Notebook: antibody mutations against a TF-B3 domain protein

The target is a TF-B3 domain-containing protein from Crotonoideae.
Target sequence: MSSSTPSDHSSSSLPIFCKSLTIVDVEKKLSVPTKALKHLPSFGDNHHLYIEAMDDRGYFWSFQCSIRRNGHPKPTLSSRTWLPFVRYRNLTVGDTIKLYKEYDHFTGVNYKIQVDIIRKN
Starting antibody, heavy and light variable domains, each numbered sequentially: VH: QVQLVESGGGLVKPGGSLRLSCAASGFTYIPPQMTWIRQAPGQGLEWVSYINPIIGLKYYADSVKGRFTISRDNAKNSLFLQMNSLRVEDTAVYYCARNGRYNSLDVWGQGTTVTVSS VL: DIQMTQSPSSLSASVGDRVTITCRASQSIKKYLNWYQQKPGKAPKLLIYAADKLQSGVPSRFSGSGSGTDFTLTISSLQPEDFATYYCQQGKYPSSITFGQGTRLEIK

A model of the two together, with the target as the first chain:
Amino acid sequence: MSSSTPSDHSSSSLPIFCKSLTIVDVEKKLSVPTKALKHLPSFGDNHHLYIEAMDDRGYFWSFQCSIRRNGHPKPTLSSRTWLPFVRYRNLTVGDTIKLYKEYDHFTGVNYKIQVDIIRKN
Amino acid sequence: QVQLVESGGGLVKPGGSLRLSCAASGFTYIPPQMTWIRQAPGQGLEWVSYINPIIGLKYYADSVKGRFTISRDNAKNSLFLQMNSLRVEDTAVYYCARNGRYNSLDVWGQGTTVTVSS
Amino acid sequence: DIQMTQSPSSLSASVGDRVTITCRASQSIKKYLNWYQQKPGKAPKLLIYAADKLQSGVPSRFSGSGSGTDFTLTISSLQPEDFATYYCQQGKYPSSITFGQGTRLEIK
């Protein structure tokens, strides 16, 4: 969380979702809670879109978010774009991620991904 | 530790082509994010192009769109800039740089000089 | 896209002076502002990232401040090696980096 203007963002800066990572999330792909869909850009006729997010270390990531059109629409972040983040952050089962959508009057919509790691030695 | 080395610059006539290379060395567990920056003689720094290291989406400054093509070889940690239909205005030192925190450019190559002149 | 304007475009100062250089963004960039030093014939060197964070290996006489649209680089006591050109850069997205036009710092 940036602290530059905390009074404005606190009341409206709930994460799009918060998730404790499962084994599949760490080894294969991230299952995104379906209720987060309303906060993402529209897929339109496409089966995927890209989410560009800054992590809490200040690095940018581009995640490919895919959705199955038939059956239950379950958004996922693809292994090709998600697993490099898992490796870089040394994420393990039980670690928590949060995705935020921020609105800036001047720059528009921004995404941020925050990691809360269960500390291990 | 991380080192970037550009090559491929030279003298070329307007309308000609050059291919720049940038080799990255040092440790990395993921392909480094890298960017092309240029600087015309006596002028400031200008962003040229970026390629996403994983999904391969390519982005260009308006001044070079349609003429330059960025690419990378992740196995060799190398970045390339194919420059076609060169103009005198493309005369510059071309730098390759690594994107660090907050898209700061925390590692720079030494630059390679491109001169476009008749 | 986001225009970055530096002031002044050049500045003369003496060793020991306190020097202030400003940078203004055409839109809010929060703290996604980075500062560089460039000496003739050399590549730029990162000084400050995220508006106010000192890059490793950079002397503590360099500092940055600001948020939103207005940013400042300060050199608290100018040294002979600090005569160079300084650039600000916004880093909101890797696909749309822009630089200020530069500030040349000269010996008075």
Every structure and binding effect noted here is computed; nothing has been measured.

1. The first mutant, built on the starting design as the template, is heavy R101G / light K30R/K31N. In the template, heavy R101 (CDR-H3) lies against the target's R57 and Y59. Light K30 (CDR-L1) forms a salt bridge with the target's E102 and touches D104, while its neighbor K31 has no steady contact. In silico, the triple mutant's affinity declines relative to the template, which stays. None of the three new residues is placed reliably. Glycine has no side chain with which to replace arginine's contacts, a possible cause, but the mutations are not separated.

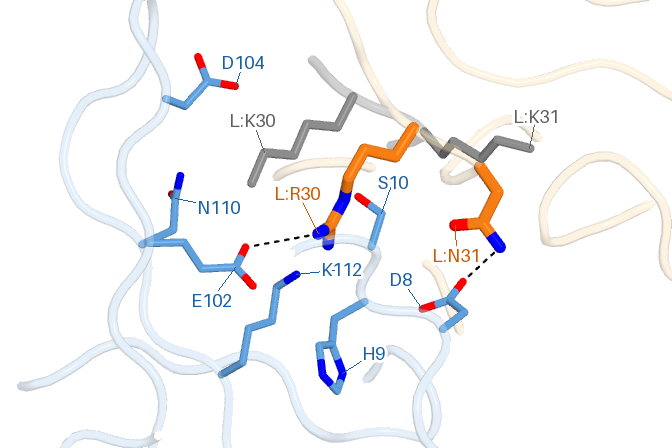
Close-up of light K30R and K31N, old side chains gray and new ones orange, with the target's D8, H9, S10, E102, D104, N110 and K112 in blue. Throughout, dashed lines are the polar contacts of just the one model drawn; only those that persist from model to model count as bonds in the text.

2. Next is heavy P32F/N103R. P32 (CDR-H1) has no steady contact; N103 (CDR-H3) packs against the target's F60. According to the structural model, the pair increases binding by a large margin, and it becomes the new template. F32 now packs on the target's Y59 and Y88, and R103 keeps F60 while adding a salt bridge to E52. The pose shifts, costing heavy Q33 its hydrogen bond to the backbone of F60, light Y93 its hydrogen bond to N110, and light P94 its contact with F60. Added aromatic contact and opposite charges plausibly outweigh those losses.

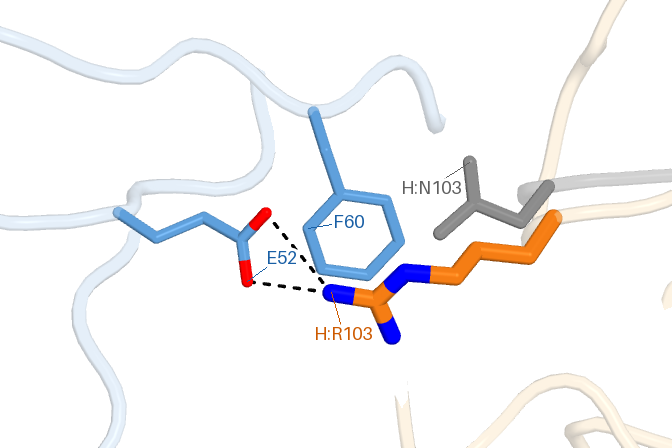
Close-up of heavy N103R with the target's E52 and F60.

3. Now light K30R/Y93F. In this template K30 pairs with the target's D104, and Y93 (CDR-L3) rests on T107. When it comes to this double mutant, predicted binding stays about where it was, and the template is kept. R30 bridges to the target's E102 and still touches D104, though it sits close to the like-charged K112. F93 keeps T107. The positive charge survives, and Y93's hydroxyl has no hydrogen bond here to lose, which fits the flat result.

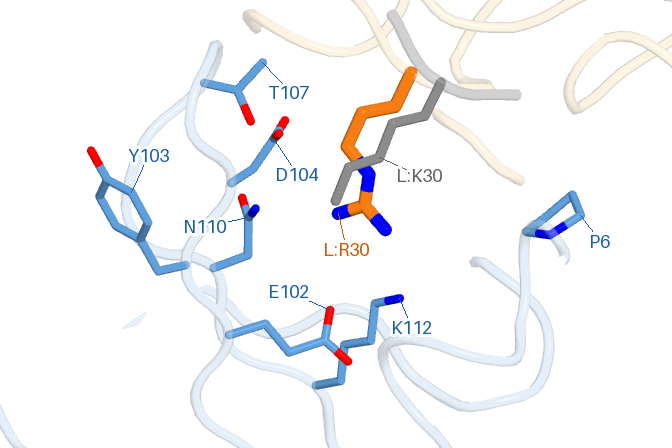
Close-up of light K30R with the target's P6, E102, Y103, D104, T107, N110 and K112.

4. Looked at heavy Y102D/D106N / light Y32F today. Heavy Y102 (CDR-H3) packs on the target's M54 and G58 and shares a backbone-to-backbone hydrogen bond with G58. Heavy D106 only grazes Y59; light Y32 (CDR-L1) packs on M54 and F60. Predicted call: sharply reduces binding, so the template stays. The new contacts cannot be read with confidence. Aspartate is a small, charged substitute for an aromatic ring beside methionine, a likely problem, though three mutations share the result.

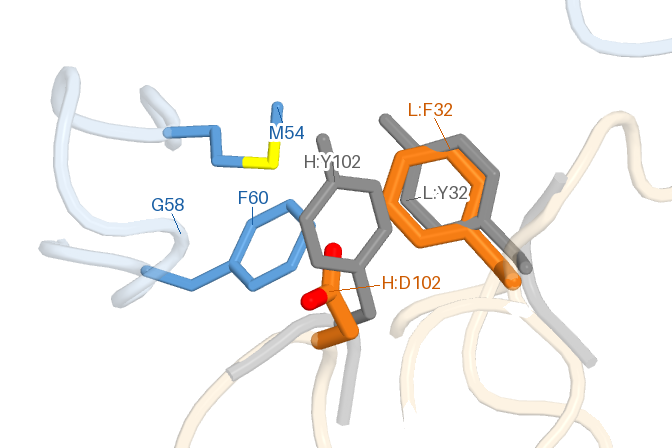
Close-up of heavy Y102D and light Y32F with the target's M54, G58 and F60.

5. The mutant is heavy P31I/I54L / light P94R. Heavy P31 (CDR-H1) packs on the target's W61 and Y88. Heavy I54 (CDR-H2) makes a backbone hydrogen bond to R80 and packs on R80, T81 and P84. Light P94 (CDR-L3) scarcely meets E52. In silico, affinity improves over the template, and all three mutations carry forward. I31 keeps both aromatic neighbors; L54 keeps the backbone bond and P84; R94 now packs on E52. Arginine's charge suits that glutamate, but the gain belongs to the trio.

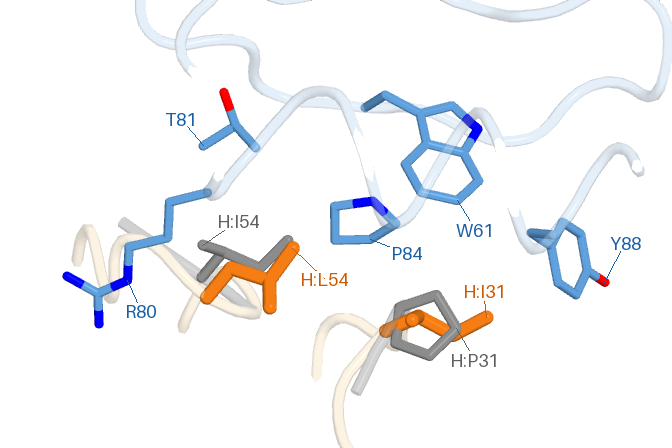
Close-up of heavy P31I and I54L with the target's W61, R80, T81, P84 and Y88.

6. Heavy I30D/R101G comes next. I30 (CDR-H1) has no steady contact in this template, whereas R101 packs on the target's G58 and Y59 and hydrogen-bonds to Y59. According to the structural model, the pair decreases binding severely; the template is unchanged. D30 also finds no steady contact, and G101 merely skims R57, G58 and Y59. The loss of arginine's side chain is the more visible change, though I30D is not excluded as a contributor.

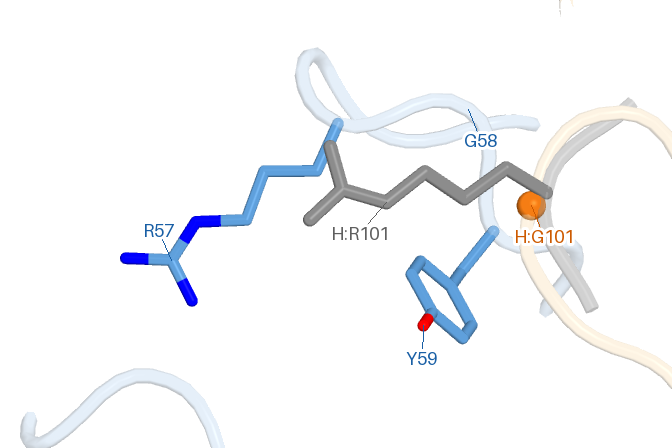
Close-up of heavy R101G with the target's R57, G58 and Y59.

7. Now heavy L54F/R103D. L54 holds the target's R80 through a backbone hydrogen bond and packs on P84; R103 bridges to E52 and packs on F60. When it comes to this pair, predicted binding gets much worse, and the template stands. F54 packs on T81 and P84 without the R80 bond. D103 still touches F60, but its salt bridge is gone, and light R94 moves from E52 to F60. Negative charge near the target's E52 is a likely penalty, with L54F's share unknown.

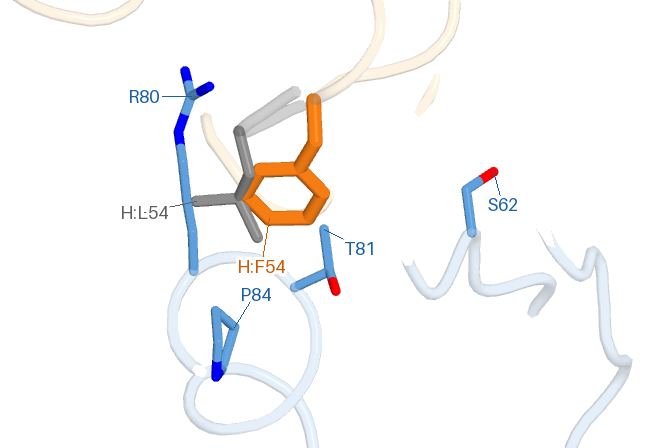
Close-up of heavy L54F with the target's S62, R80, T81 and P84.

8. Looked at heavy R101L/Y102D. R101 has its packing on the target's G58 and Y59 plus the Y59 hydrogen bond; Y102 has M54, G58 and the backbone pairing with G58. Predicted call: reduces binding strongly, and the template remains. Neither replacement has a dependable placement. Leucine cannot form arginine's side-chain hydrogen bond and aspartate lacks tyrosine's ring, so either change could contribute.

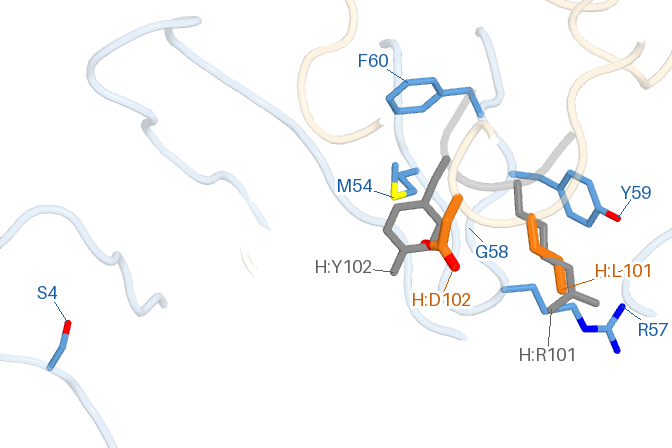
Close-up of heavy R101L and Y102D with the target's S4, M54, R57, G58, Y59 and F60.

9. Heavy L54I/R101E alters L54, with its R80 backbone bond and P84 contact, and R101, with its G58 and Y59 contacts. In silico, the mutant's affinity falls far below that of the template, which is retained. I54 packs on the target's R80 and P84 but loses the backbone bond; E101 just brushes R57. The pose shifts: heavy N52 gains a hydrogen bond to E52 and light R94 one to N110, while Y102 loses M54 and both R103 and R94 lose E52. Those lost charge contacts probably outweigh the new hydrogen bonds.

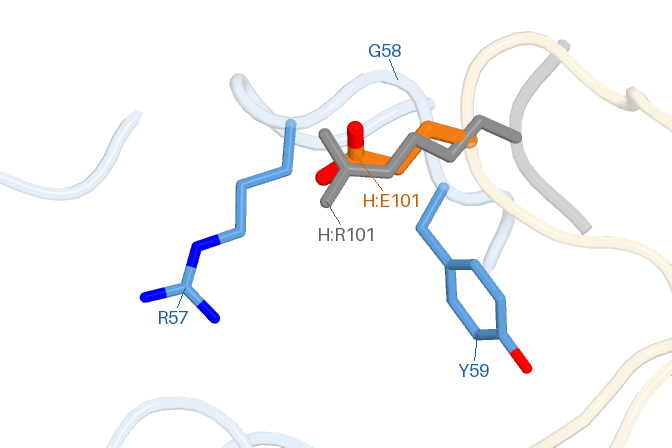
Close-up of heavy R101E with the target's R57, G58 and Y59.

10. The mutant is heavy Y102R / light Y32W. Heavy Y102 packs on the target's M54 and G58 and pairs with G58 backbone to backbone; light Y32 packs on M54 and F60. According to the structural model, the double mutation decreases binding greatly, leaving the template in place. R102 keeps M54 and the backbone pairing and bridges to D8, while R101 gains a hydrogen bond to the backbone of R57. W32 holds the same two residues as before, but light K30 loses its salt bridge with E102. These contacts don't account for so large a drop.

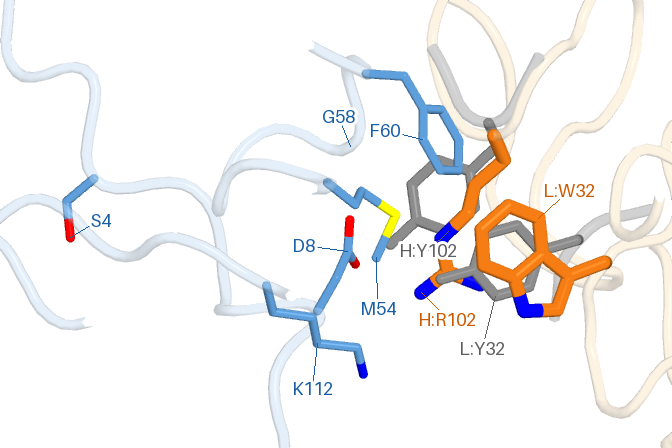
Close-up of heavy Y102R and light Y32W with the target's S4, D8, M54, G58, F60 and K112.

11. Now heavy G100N / light Y93M. G100 (CDR-H3) lightly touches the target's G58 and Y59, and light Y93 has only a slight contact with T107. When it comes to this pair, predicted binding gets far worse, and the template holds. Neither new side chain is positioned reliably, so the contacts explain little. Asparagine is bulkier than glycine and may crowd the loop, but Y93M could also matter.

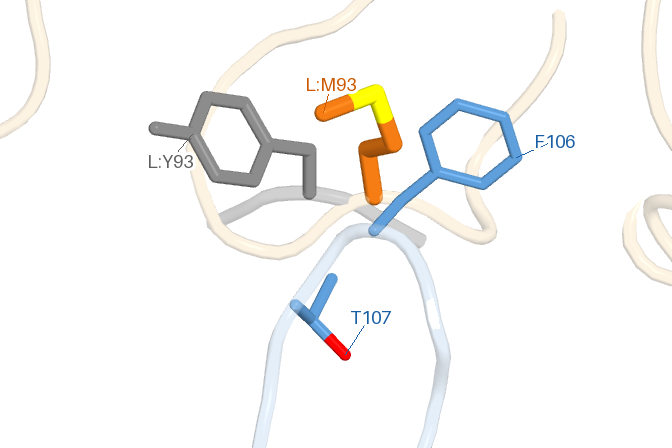
Close-up of light Y93M with the target's F106 and T107.

12. Looked at heavy I31Y/R101Y/R103F. I31 packs on the target's W61 and Y88, R101 on G58 and Y59 with a hydrogen bond to Y59, and R103 on F60 with a salt bridge to E52. Predicted call: reduces binding; the template stays. Y31 gains a backbone hydrogen bond to Y59 and packs on P84 and Y88, but leaves W61. Y101 packs on R57, G58 and Y59; F103 keeps only F60. Heavy Q33 gains hydrogen bonds to Y59 and F60, and light R94 gains F60. Losing two arginine charges is a plausible cost despite the extra contacts.

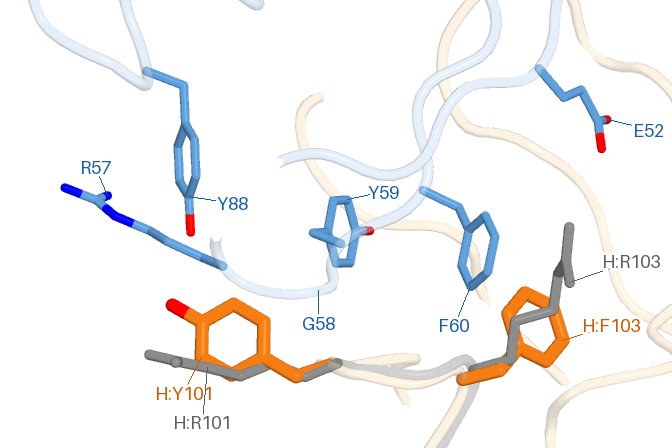
Close-up of heavy R101Y and R103F with the target's E52, R57, G58, Y59, F60 and Y88.

13. Heavy L54Y/Y102I is next. L54 brings the R80 backbone bond and P84 packing; Y102 brings M54, G58 and the backbone pairing. In silico, affinity declines relative to the template, which is kept. Y54 still packs on the target's P84 but drops the R80 bond. I102 retains only the backbone pairing with G58, and R101 loses its packing there. Isoleucine is greasy but has no aromatic ring, which may be why it fails to replace tyrosine's packing.

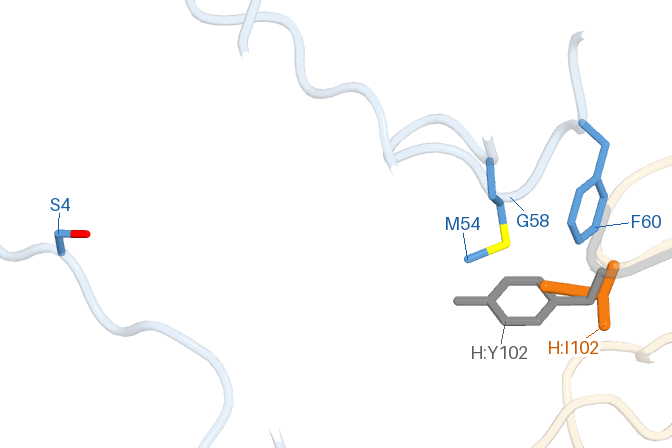
Close-up of heavy Y102I with the target's S4, M54, G58 and F60.

14. The mutant is heavy I31V/G100V. I31 packs on the target's W61 and Y88, and G100 grazes G58 and Y59. According to the structural model, the pair decreases binding drastically, so the template is not replaced. No trustworthy contacts emerge for either valine. I31V is a small trim, while G100V adds bulk where there was none; the latter looks the likelier trouble, but this is not isolated.

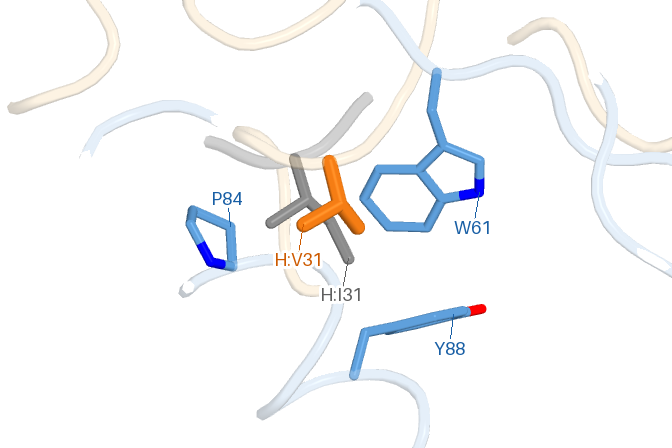
Close-up of heavy I31V with the target's W61, P84 and Y88.

15. Now light Y32F/Y93D. Y32 packs on the target's M54 and F60; Y93 scarcely meets T107. When it comes to this pair, predicted binding gets better, and it becomes the new template. F32 keeps both partners, D93 packs on F106, and light K30 switches its salt bridge from E102 to D104. Y32's hydroxyl has no recorded bond to the target, so removing it plausibly costs little; the contacts don't show clearly where the gain comes from.

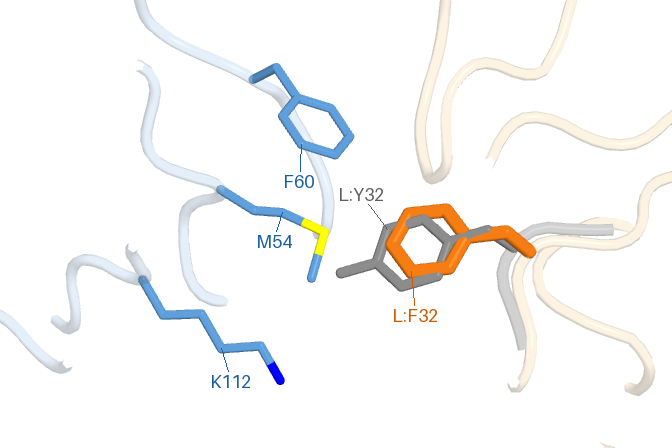
Close-up of light Y32F with the target's M54, F60 and K112.

16. Looked at heavy L54Y/R103I / light K30H. L54 has the R80 backbone bond and P84, R103 has E52 and F60, and light K30 has its bridge to D104. Predicted call: reduces binding; the template stays. The pose shifts. Y54 packs on the target's Y50, S62 and T81, I103 keeps F60 alone, and H30 finds no steady partner. Heavy Q33 and N52 gain hydrogen bonds to the backbone of F60 and to E52, while heavy I31 loses Y88, heavy I55 loses S62, and light K92 loses T107. Two missing salt bridges fit the decline.

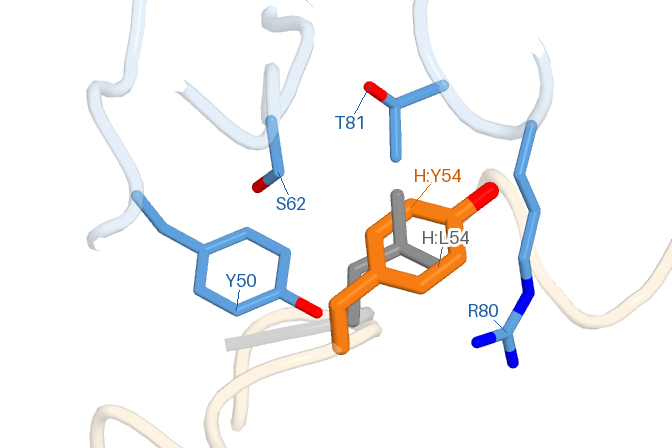
Close-up of heavy L54Y, the old binder laid onto the new pose, with the target's Y50, S62, R80 and T81.

17. The mutant is heavy Q33K/R103L / light D93I. Q33 (CDR-H1) brushes the target's E52 and F60, R103 bridges to E52 and packs on F60, and light D93 packs on F106. In silico, affinity declines relative to the template, which is retained. K33 takes over the salt bridge to E52, but L103 barely reaches F60, I93 only grazes T107, and light I2 loses F106. Moving the charge to position 33 apparently doesn't make up for the weakened packing.

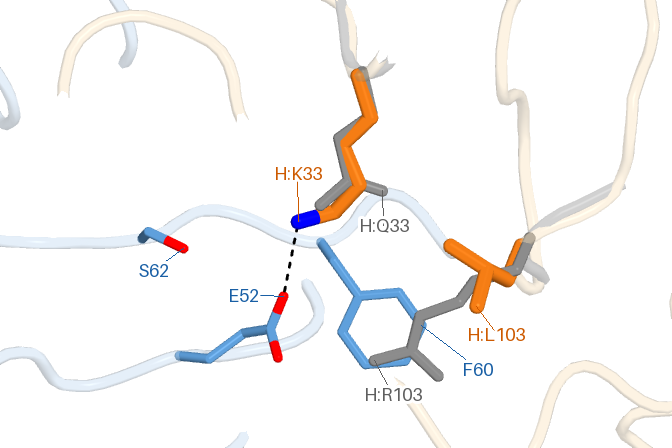
Close-up of heavy Q33K and R103L with the target's E52, F60 and S62.

The best design overall is the template from mutant 15, predicted to bind far better than the start. It carries heavy P31I/P32F/I54L/N103R and light Y32F/Y93D/P94R.
Final antibody, heavy and light: VH: QVQLVESGGGLVKPGGSLRLSCAASGFTYIIFQMTWIRQAPGQGLEWVSYINPLIGLKYYADSVKGRFTISRDNAKNSLFLQMNSLRVEDTAVYYCARNGRYRSLDVWGQGTTVTVSS VL: DIQMTQSPSSLSASVGDRVTITCRASQSIKKFLNWYQQKPGKAPKLLIYAADKLQSGVPSRFSGSGSGTDFTLTISSLQPEDFATYYCQQGKDRSSITFGQGTRLEIK

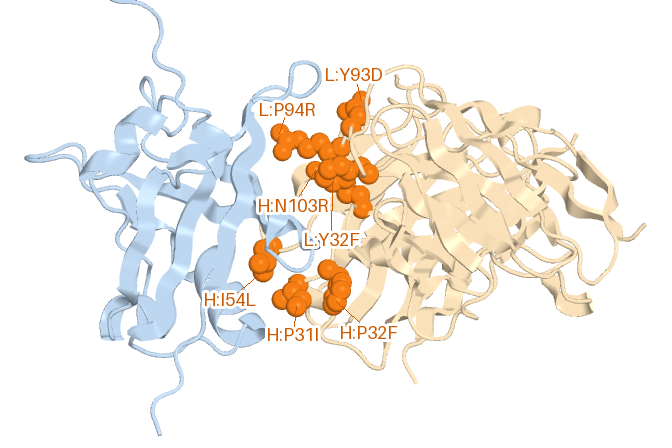
The whole final complex, target pale blue and binder pale orange, with the side chains that differ from the start as orange spheres.

What this target wants from a binder, as far as the predictions go, is a CDR-H3 that mixes charge with an aromatic ring. They favor arginine at heavy 103, where it can pair with the target's E52 and pack on F60; aspartate, phenylalanine, isoleucine and leucine all appear in losing mutants. They favor arginine at heavy 101, beside R57, G58 and Y59, over glycine, leucine, glutamate or tyrosine. Tyrosine at heavy 102 suits M54 and G58 better than aspartate, arginine or isoleucine. Glycine at heavy 100 looks worth keeping, since both larger replacements come with large losses.

Around this core, heavy 31 wants a greasy side chain against W61 and Y88, and heavy 54 does well with leucine near R80 and P84. On the light chain, position 30 wants a positive charge for D104 or E102, position 32 a phenylalanine or tyrosine against M54 and F60, and position 94 an arginine near E52. Aspartate at light 93 is favored, for reasons the contacts leave unclear.

The things to avoid are negative charge near E52, loss of the heavy 101 or 102 side chain, and added bulk at heavy 100. No mutation was tried alone, so each preference is a lead, not a proven rule.